# A Nanobody Against Ribosomal Protein L35Ae

The target was 50S ribosomal protein L35Ae from Candidatus Lokiarchaeota, or possibly one domain of it.

Target sequence: MSDIVIGLKGSIVNYRMSKKIIHPRFSILMFDGITTRTDAGKKLLGHTVHWTTSSGKVMKGKITRVHGNNGAVCAHFKDGGLPGQAFGTKVTIVK

The binder was a nanobody of 113 residues. Both chains are numbered sequentially, without an antibody numbering scheme.

Starting nanobody: QVQLVESGGGLVQPGRSLRLSCAASGYSGIIPMMAWYRQAPGKQRELVASINIYGMTYYADSVKGRFTISRDNGKNTVYLQMNSLKPEDTAVYYCNVFGSNYWGQGTQVTVSS

This is the structural model for those sequences.
């Protein structure tokens, strides 16, 4: 399922949350055309995403799990979480 | 069981405003993230806006600058202020507990001359 989605754009929706606790190294993403849990699992899991800062720095995340039933996924940014200003901006699947 | 009730839809002329409301009941505690989706005839349901309990928001590109999502944390109620409405905003608008299968019945928004 990897090369069909390379280049696919997704939006950063929010951080992952547990009750009232924000997990800032985990972001919830929604990818264009992926609207079901099944499609998210089949097409997106295991892929690497890039988010580029305004200064050109690339932040790398890995899609580690499906979030809910409507196509959202959770990506882990192990080297540092995305800033709040990233919400509404795009990530790209790169591998 | 969680219940969501949308209100505020209607028929308006282009350039006008509408304010949608959604009251959630039956959820234990404060809902972490609430969302508005919309679905036009023949199209996939799309995420329009979302808001978490700390007020962090997301907007689809097509509505940025025109729509504002807000919430009342104490009441599990979410609002969508829709300004500068365009014919392409015509859709059934659905409230959703983000990620869940809990959906309201939807409220129709029609923008036409």
């Amino acid at each position: 399922m990897s090369d069909i989605v390379i280049g696919l754009k997704g939006s950063i929706v929010n951080y992952r949350m547990s009750k009232k606790i924000i997990h800032p190294r985990f972001s919830i993403l929604m990818f264009d055309g992926i609207t079901t849990r099944t499609d998210a699992g089949k097409k997106l899991l295991g892929h690497t995403v890039h988010w580029t800062t305004s200064s050109g720095k690339v932040m790398k995340g890995k899609i580690t799990r499906v979030h809910g039933n409507n196509g959202a996924v959770c990506a882990h940014f192990k080297d540092g979480g995305l800033p709040g200003q990233a919400f509404g901006t795009k990530v790209t699947i790169v591998k | 069981q969680v219940q969501l009730v949308e209100s505020g839809g209607g028929l308006v002329q282009p350039g006008r405003s509408l304010r949608l409301s959604c009251a959630a009941s039956g959820y234990s505690g404060i809902i972490p993230m609430m969302a508005w989706y919309r679905q036009a005839p023949g199209k996939q349901r799309e995420l329009v806006a979302s808001i978490n309990i700390y007020g962090m928001t997301y907007y689809a590109d097509s509505v940025k600058g025109r729509f504002t999502i807000s919430r009342d944390n104490g009441k599990n109620t979410v609002y969508l202020q829709m300004n500068s409405l365009k014919p392409e905003d015509t859709a059934v608008y659905y409230c959703n507990v983000f990620g869940s299968n809990y959906w309201g019945q939807g409220t129709q928004v029609t923008v036409s001359s």

The site lay across several target strands, which carried Val13, Asn14, Ile28 and Gly88. It extended onto a loop bearing Met17, Lys20 and Ile22, approached by the binder's CDR2, and another running from His67 to Ala72, approached by CDR3.

All structures and binding effects described here were computed, and none was measured. Each design was made from the baseline, the best sequence up to that point, and compared with it.

## 1. Tyr54 to Arg

The binder was modified by changing Tyr54 to Arg, and its predicted affinity fell sharply. In the baseline, this CDR2 tyrosine lay against target Met17, Lys20 and Ile22 and hydrogen-bonded to the Lys20 backbone. With arginine, no reliable binding arrangement emerged. A flexible cation was probably a poor substitute for a flat ring, especially beside a lysine.

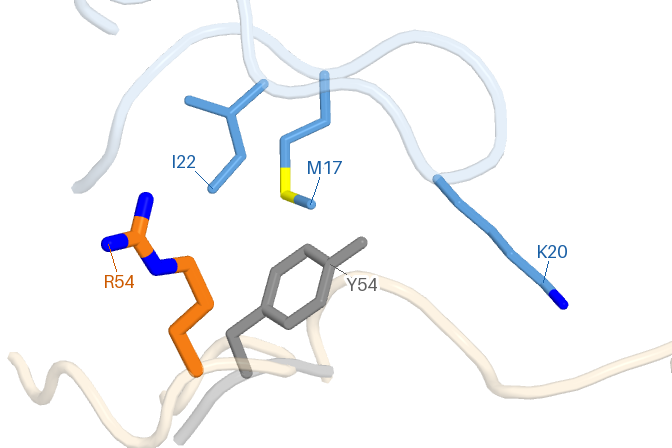
Tyr54 to Arg, with the old side chain in gray, the new one in orange, and target Met17, Lys20 and Ile22 in blue. Each close-up shows one of several predicted models, with close polar atoms joined by dashes; only those that persist from model to model count as bonds in the text.

## 2. Ser50 to Tyr and Tyr54 to Arg

Predicted binding with Ser50 to Tyr and Tyr54 to Arg worsened greatly. Ser50, also in CDR2, had only grazed target Val13, and the variant could not be placed with confidence. Since Arg54 alone had a similar effect, little could be learned about Tyr50 except that it offered no rescue.

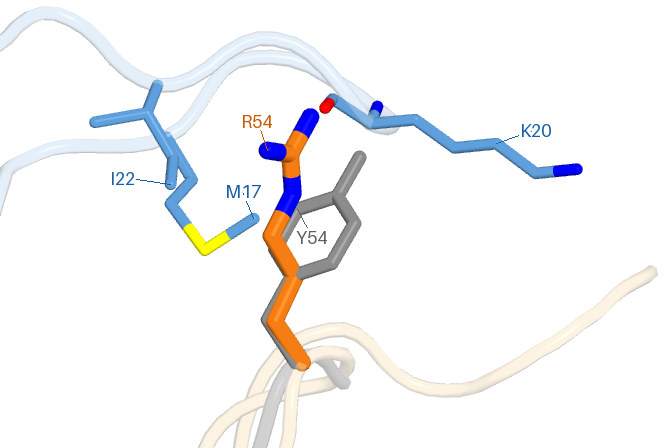
Tyr54 to Arg, overlaid on the baseline pose beside target Met17, Lys20 and Ile22.

## 3. Tyr58 to Ala and Gly99 to Ala

According to the structural model, Tyr58 to Ala with Gly99 to Ala greatly decreased binding. Tyr58 in CDR2 had covered target Ser11, Val13 and Gly88, while Gly99 in CDR3 made a backbone-to-backbone hydrogen bond with target Asn69. The variant had no dependable pose. Losing the ring or constraining the glycine backbone could each have been responsible.

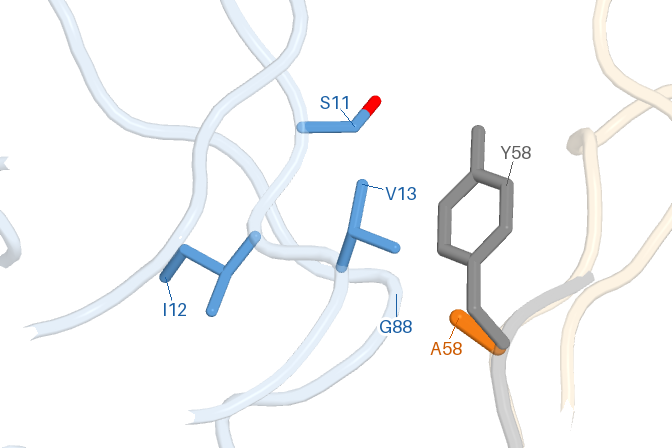
Tyr58 to Ala, overlaid on the baseline pose near target Ser11, Val13 and Gly88.

## 4. Ser50 to Asp and Phe98 to Tyr

The variant combining Ser50 to Asp and Phe98 to Tyr was predicted to be strongly affinity-lowering. Phe98 in CDR3 had nestled among target Val13, Ile28, Met30, His67 and Ala72, with Ser50 at the edge of Val13. The new complex was too uncertain to interpret. Both changes brought polar groups toward a largely nonpolar surface, where shedding water may have been costly.

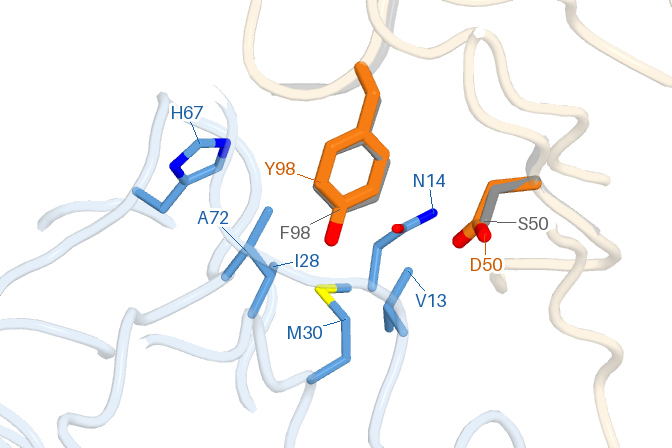
Phe98 to Tyr and Ser50 to Asp, overlaid on the baseline pose near target Val13, Ile28, Met30 and His67.

## 5. Asn52 to Gly and Tyr58 to Arg

The variant with Asn52 to Gly and Tyr58 to Arg was compared with the baseline, and its predicted binding was far worse. Asn52 in CDR2 had hydrogen-bonded to target Asn14 and touched Met17, contacts that glycine had no side chain to supply. Arg58 also replaced the ring over target Val13 with a charge. No convincing pose remained, and the two effects could not be separated.

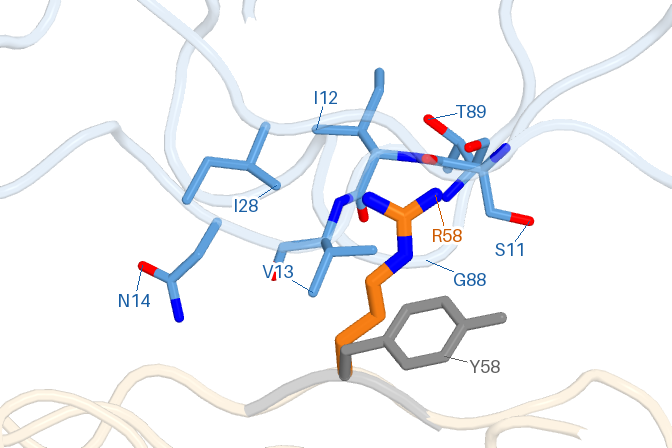
Tyr58 to Arg, overlaid on the baseline pose near target Ser11, Val13 and Gly88.

## 6. Tyr54 to Met and Ser100 to Asn

Tyr54 was changed to Met and Ser100 to Asn, and the computed affinity dropped steeply. Methionine kept a nonpolar character but lacked the ring and hydroxyl that Tyr54 had presented to the target's Lys20 loop. Ser100 in CDR3 had made a backbone hydrogen bond to target Asn70. With the binding mode unresolved, neither change could be singled out.

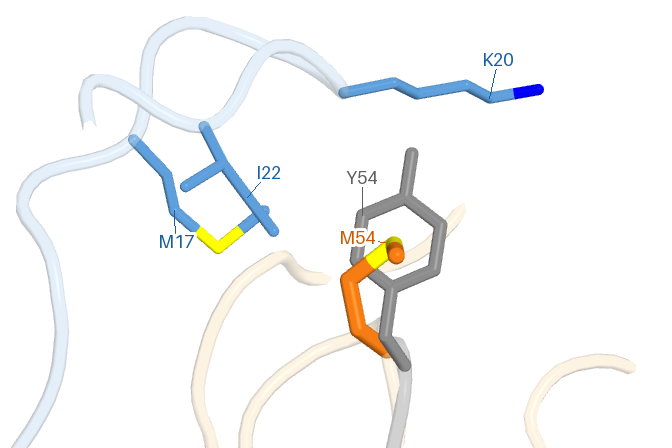
Tyr54 to Met, overlaid on the baseline pose beside target Met17, Lys20 and Ile22.

## 7. Met56 to Gly and Asn101 to Asp

Modelled binding with Met56 to Gly and Asn101 to Asp deteriorated markedly. Met56 in CDR2 had rested on target Tyr15 and Ile22, and Asn101 in CDR3 on target Asn69. The variant found no well-defined position. Removing the methionine's nonpolar surface was a plausible cause, although the new charge may also have mattered.

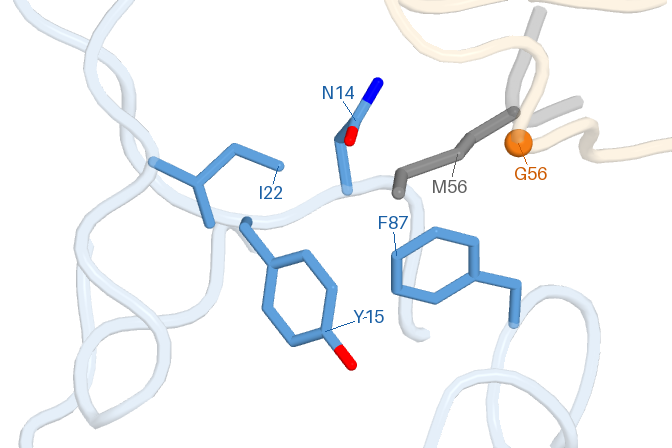
Met56 to Gly, shown with target Asn14, Tyr15, Ile22 and Phe87.

## 8. Tyr54 to Ser

The structural model indicated that Tyr54 to Ser greatly decreased binding. Serine retained a hydroxyl, but on a side chain probably too short to span target Met17, Lys20 and Ile22, and no trustworthy pose was found. Together with the arginine result, this suggested that the tyrosine's shape and reach mattered.

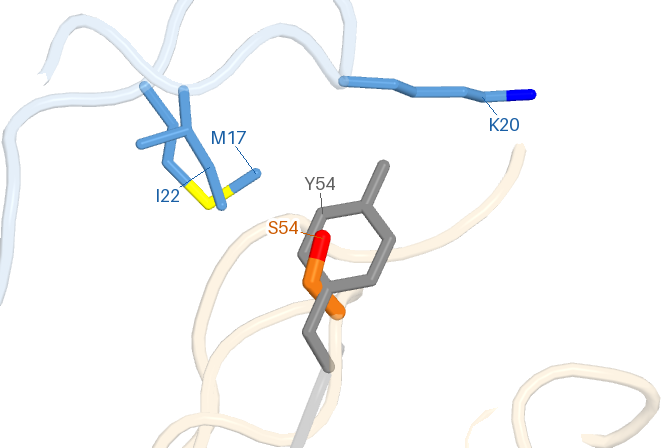
Tyr54 to Ser, shown with target Met17, Lys20 and Ile22.

## 9. Tyr54 to Met and Met56 to Phe

The pairing of Tyr54 to Met and Met56 to Phe was classed as strongly affinity-lowering in the prediction. The original residues had both leaned on target Ile22, and the variant's placement was uncertain. Moving the aromatic ring from position 54 to 56 apparently could not reproduce their fit, though either change might have sufficed to upset it.

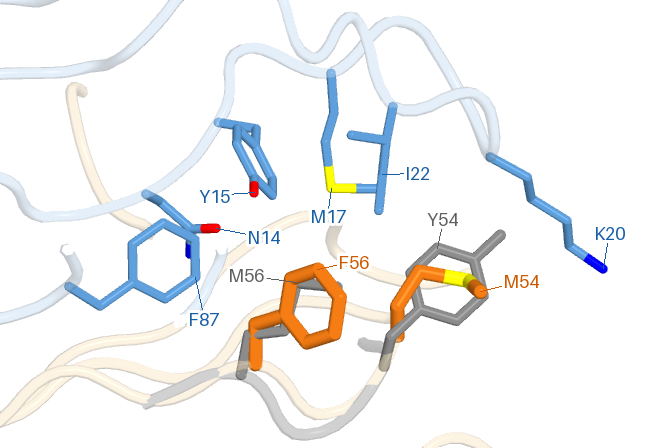
Met56 to Phe and Tyr54 to Met, shown with target Tyr15, Met17, Lys20 and Ile22.

## 10. Asn52 to Arg and Tyr58 to Phe

Set against the baseline, the variant with Asn52 to Arg and Tyr58 to Phe was predicted to bind far worse. Phenylalanine preserved the ring that had covered target Val13, whereas arginine replaced the compact partner of target Asn14 with a long, charged chain. Arg52 was thus the likelier cause on chemical grounds, but no credible pose or single change confirmed this.

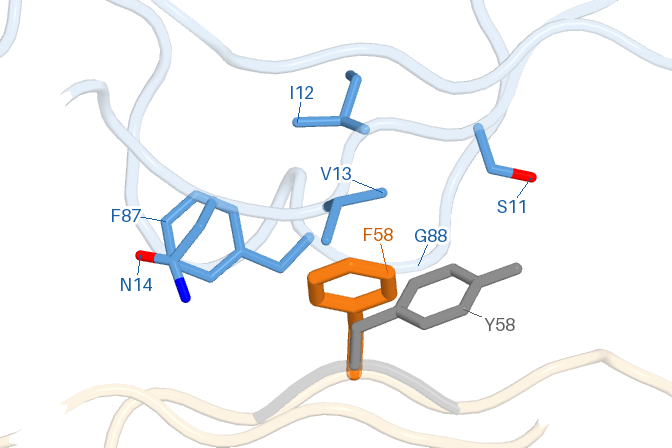
Tyr58 to Phe, overlaid on the baseline pose near target Ser11, Val13 and Gly88.

## 11. Ser100 to Asn

The binder was altered only by Ser100 to Asn, and its expected affinity fell sharply. The variant lacked a reliable pose. The old contacts did not explain this, since asparagine could in principle have kept the backbone hydrogen bond to target Asn70. An effect on the shape of CDR3 was possible. This change could also have accounted for design 6 by itself.

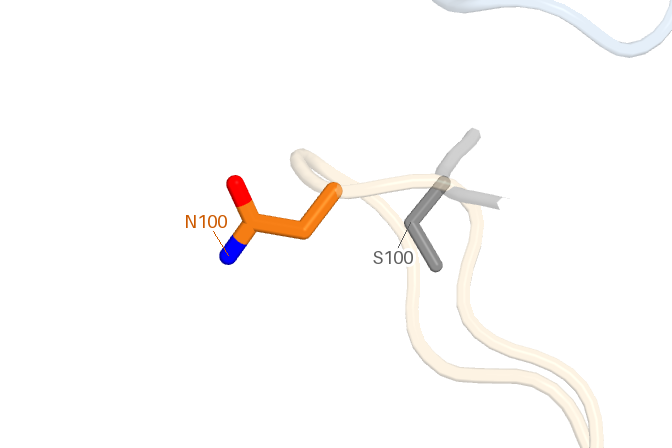
Ser100 to Asn, overlaid on the baseline pose, with no target residue close enough to be drawn.

## 12. Ile53 to Val and Tyr58 to Arg

Computed binding with Ile53 to Val and Tyr58 to Arg became much worse. Ile53 in CDR2 had touched target Met17 and Lys20, and valine shortened it by a carbon. As in design 5, the Arg58 variant could not be positioned securely. That recurrence hinted that a charge near target Val13 was unwelcome, although Arg58 was never tested alone.

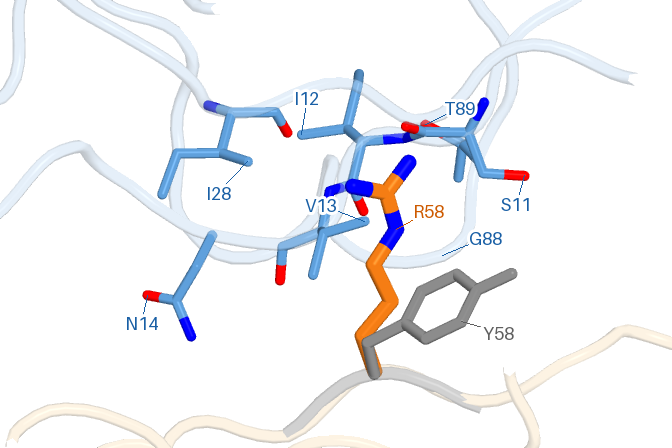
Tyr58 to Arg, overlaid on the baseline pose near target Ser11, Val13, Ile28 and Gly88.

## 13. Met56 to Arg and Ser100 to Asp

In the structural model, Met56 to Arg with Ser100 to Asp decreased binding substantially. One charge replaced the methionine on target Tyr15 and Ile22, and another entered CDR3 where its backbone had bonded to target Asn70. No clear binding mode survived. Lost nonpolar contact or a disturbed loop could each have explained the result.

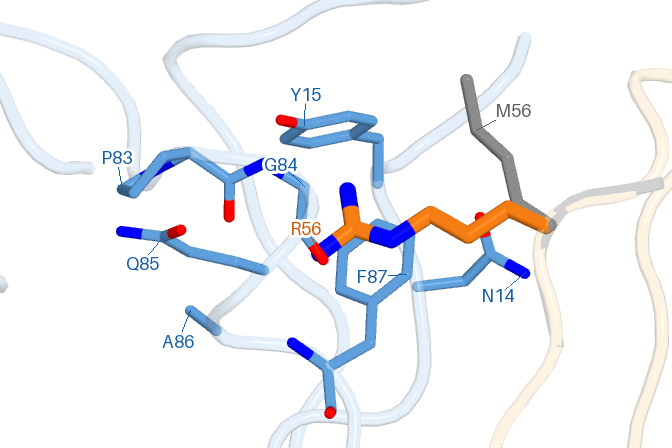
Met56 to Arg, overlaid on the baseline pose near target Asn14, Tyr15 and Phe87.

## 14. Asn52 to Tyr and Gly99 to Thr

The variant carrying Asn52 to Tyr and Gly99 to Thr was predicted to be severely affinity-lowering. The original residues had hydrogen-bonded to target Asn14 and Asn69, respectively. Their larger replacements may have disrupted the close approach these bonds required, but the complex was too poorly defined to show this.

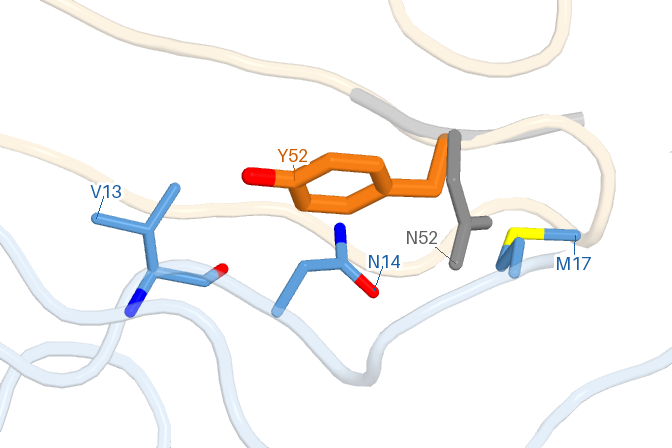
Asn52 to Tyr, overlaid on the baseline pose near target Val13, Asn14 and Met17.

## 15. Ser50 to Ile

The Ser50 to Ile variant was compared with the baseline, and its predicted binding was better. Where serine had scarcely reached target Val13, isoleucine packed against it, probably burying more of that nonpolar side chain. Neighboring contacts also shifted: binder Met33 in CDR1 gained contact with target Met17 and Ile28, while framework Leu47 and CDR3 Phe98 lost theirs with Val13. This design became the baseline.

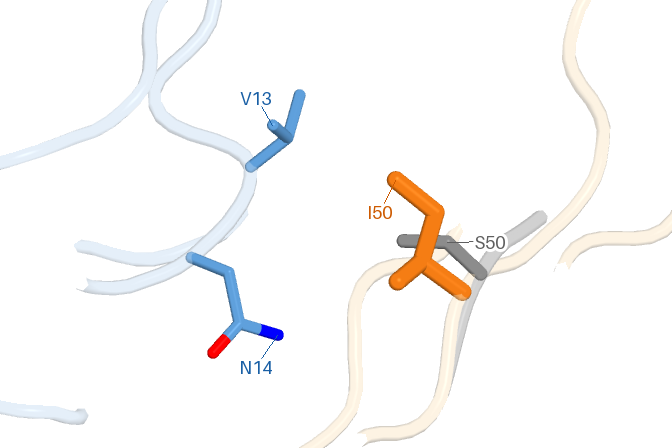
Ser50 to Ile, shown with target Val13 and Asn14.

## 16. Ile50 to Val and Tyr59 to Ile

The binder was modified through Ile50 to Val and Tyr59 to Ile, and its predicted affinity rose. Val50 still packed against target Val13, and binder Phe98 regained its contact there, perhaps because the smaller valine left room for both. Position 59 in CDR2 only brushed target Gly88 before and after. Neither change could be credited separately, and both were carried into the new baseline.

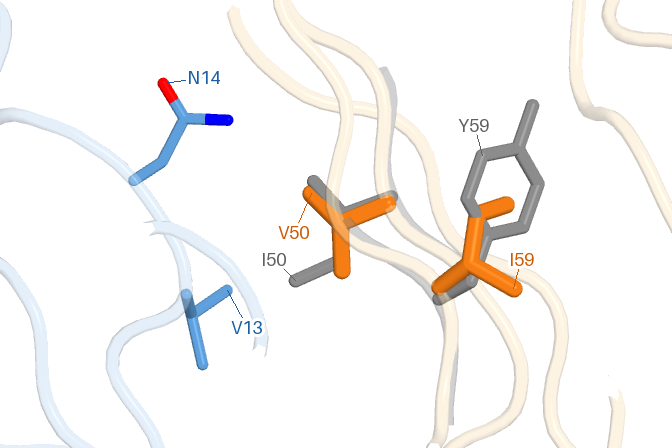
The design with Ile50 to Val and Tyr59 to Ile, shown at target Val13 and Asn14.

## 17. Phe98 to Trp and Asn101 to Tyr

Predicted binding with Phe98 to Trp and Asn101 to Tyr worsened greatly. Phe98 had fitted among target Val13, Ile28, His67 and Ala72, and Asn101 had lain against target Asn69. The variant gave no dependable arrangement. Tryptophan may have been too large for that space, though the added bulk at position 101 could also have interfered.

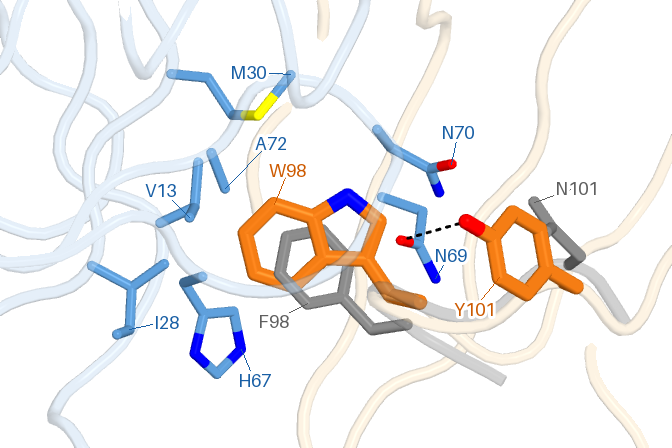
Phe98 to Trp and Asn101 to Tyr, shown with target Val13, Ile28, His67, Asn69 and Ala72.

## 18. Gly99 to Leu

According to the model, Gly99 to Leu sharply decreased binding. Glycine had bonded backbone to backbone with target Asn69, and with leucine the pose became uncertain. This position seemed to need glycine's small size or conformational freedom, a reading consistent with the designs containing Ala99 and Thr99.

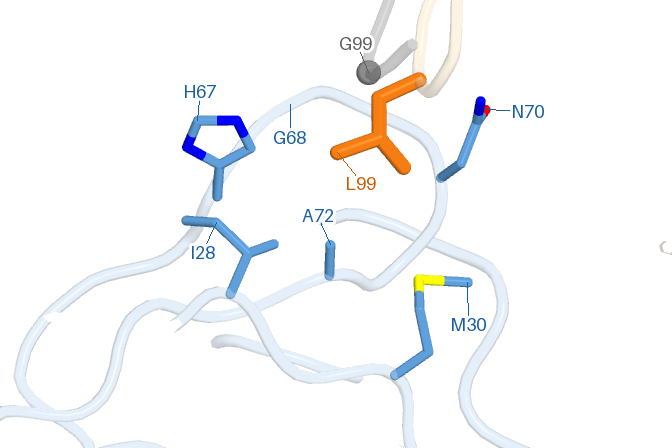
Gly99 to Leu, shown with target Ile28, Met30, His67, Gly68, Asn70 and Ala72.

## 19. Met33 to His

The Met33 to His variant was computed to be strongly affinity-lowering. Met33 had lain against target Asn14, Met17 and Ile28, whereas the histidine variant could not be reliably placed. A rigid, polar ring probably followed this mostly nonpolar surface less well than a flexible methionine.

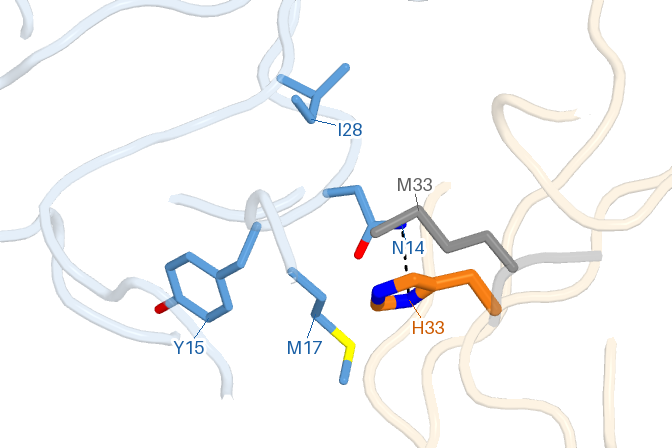
Met33 to His, shown with target Asn14, Tyr15, Met17 and Ile28.

## The final design and what the target favored

Design 16 was the best overall, differing from the start by Ser50 to Val and Tyr59 to Ile. It was predicted to bind far better than the starting nanobody, although its modelled interface was only moderately certain.

Final nanobody: QVQLVESGGGLVQPGRSLRLSCAASGYSGIIPMMAWYRQAPGKQRELVAVINIYGMTYIADSVKGRFTISRDNGKNTVYLQMNSLKPEDTAVYYCNVFGSNYWGQGTQVTVSS

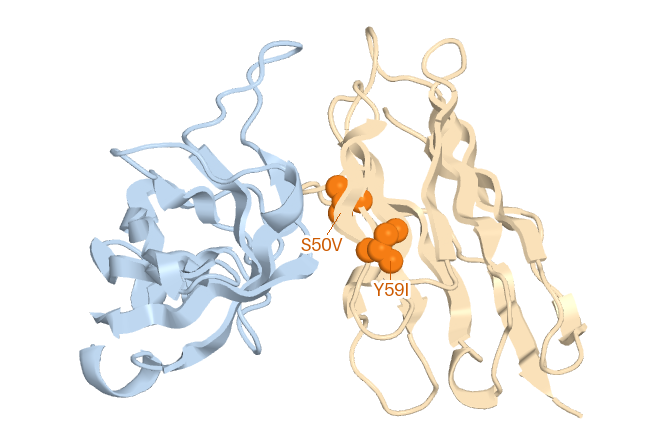
The final complex, with the target in pale blue, the binder in pale orange and the side chains that differ from the start as orange spheres.

The predictions favored nonpolar coverage of target Val13, supplied in the final binder by Leu47, Val50, Tyr58 and Phe98. Position 50 was best served by a compact, branched hydrocarbon side chain, while the contribution of Ile59 remained unclear.

Around this center, single changes supported keeping flexible Met33 against target Met17 and Ile28, aromatic Tyr54 on the Lys20 loop, and small Gly99 and Ser100 for the backbone bonds to target Asn69 and Asn70. Paired changes gave weaker support for keeping the compact amides of Asn52 and Asn101, nonpolar Ile53 and Met56, and the rings of Tyr58 and Phe98.

The predictions argued against putting charged or polar groups in place of nonpolar contacts, trimming large contact residues, and adding bulk to CDR3. They favored filling out the loose contact at target Val13 while preserving the surrounding hydrogen bonds.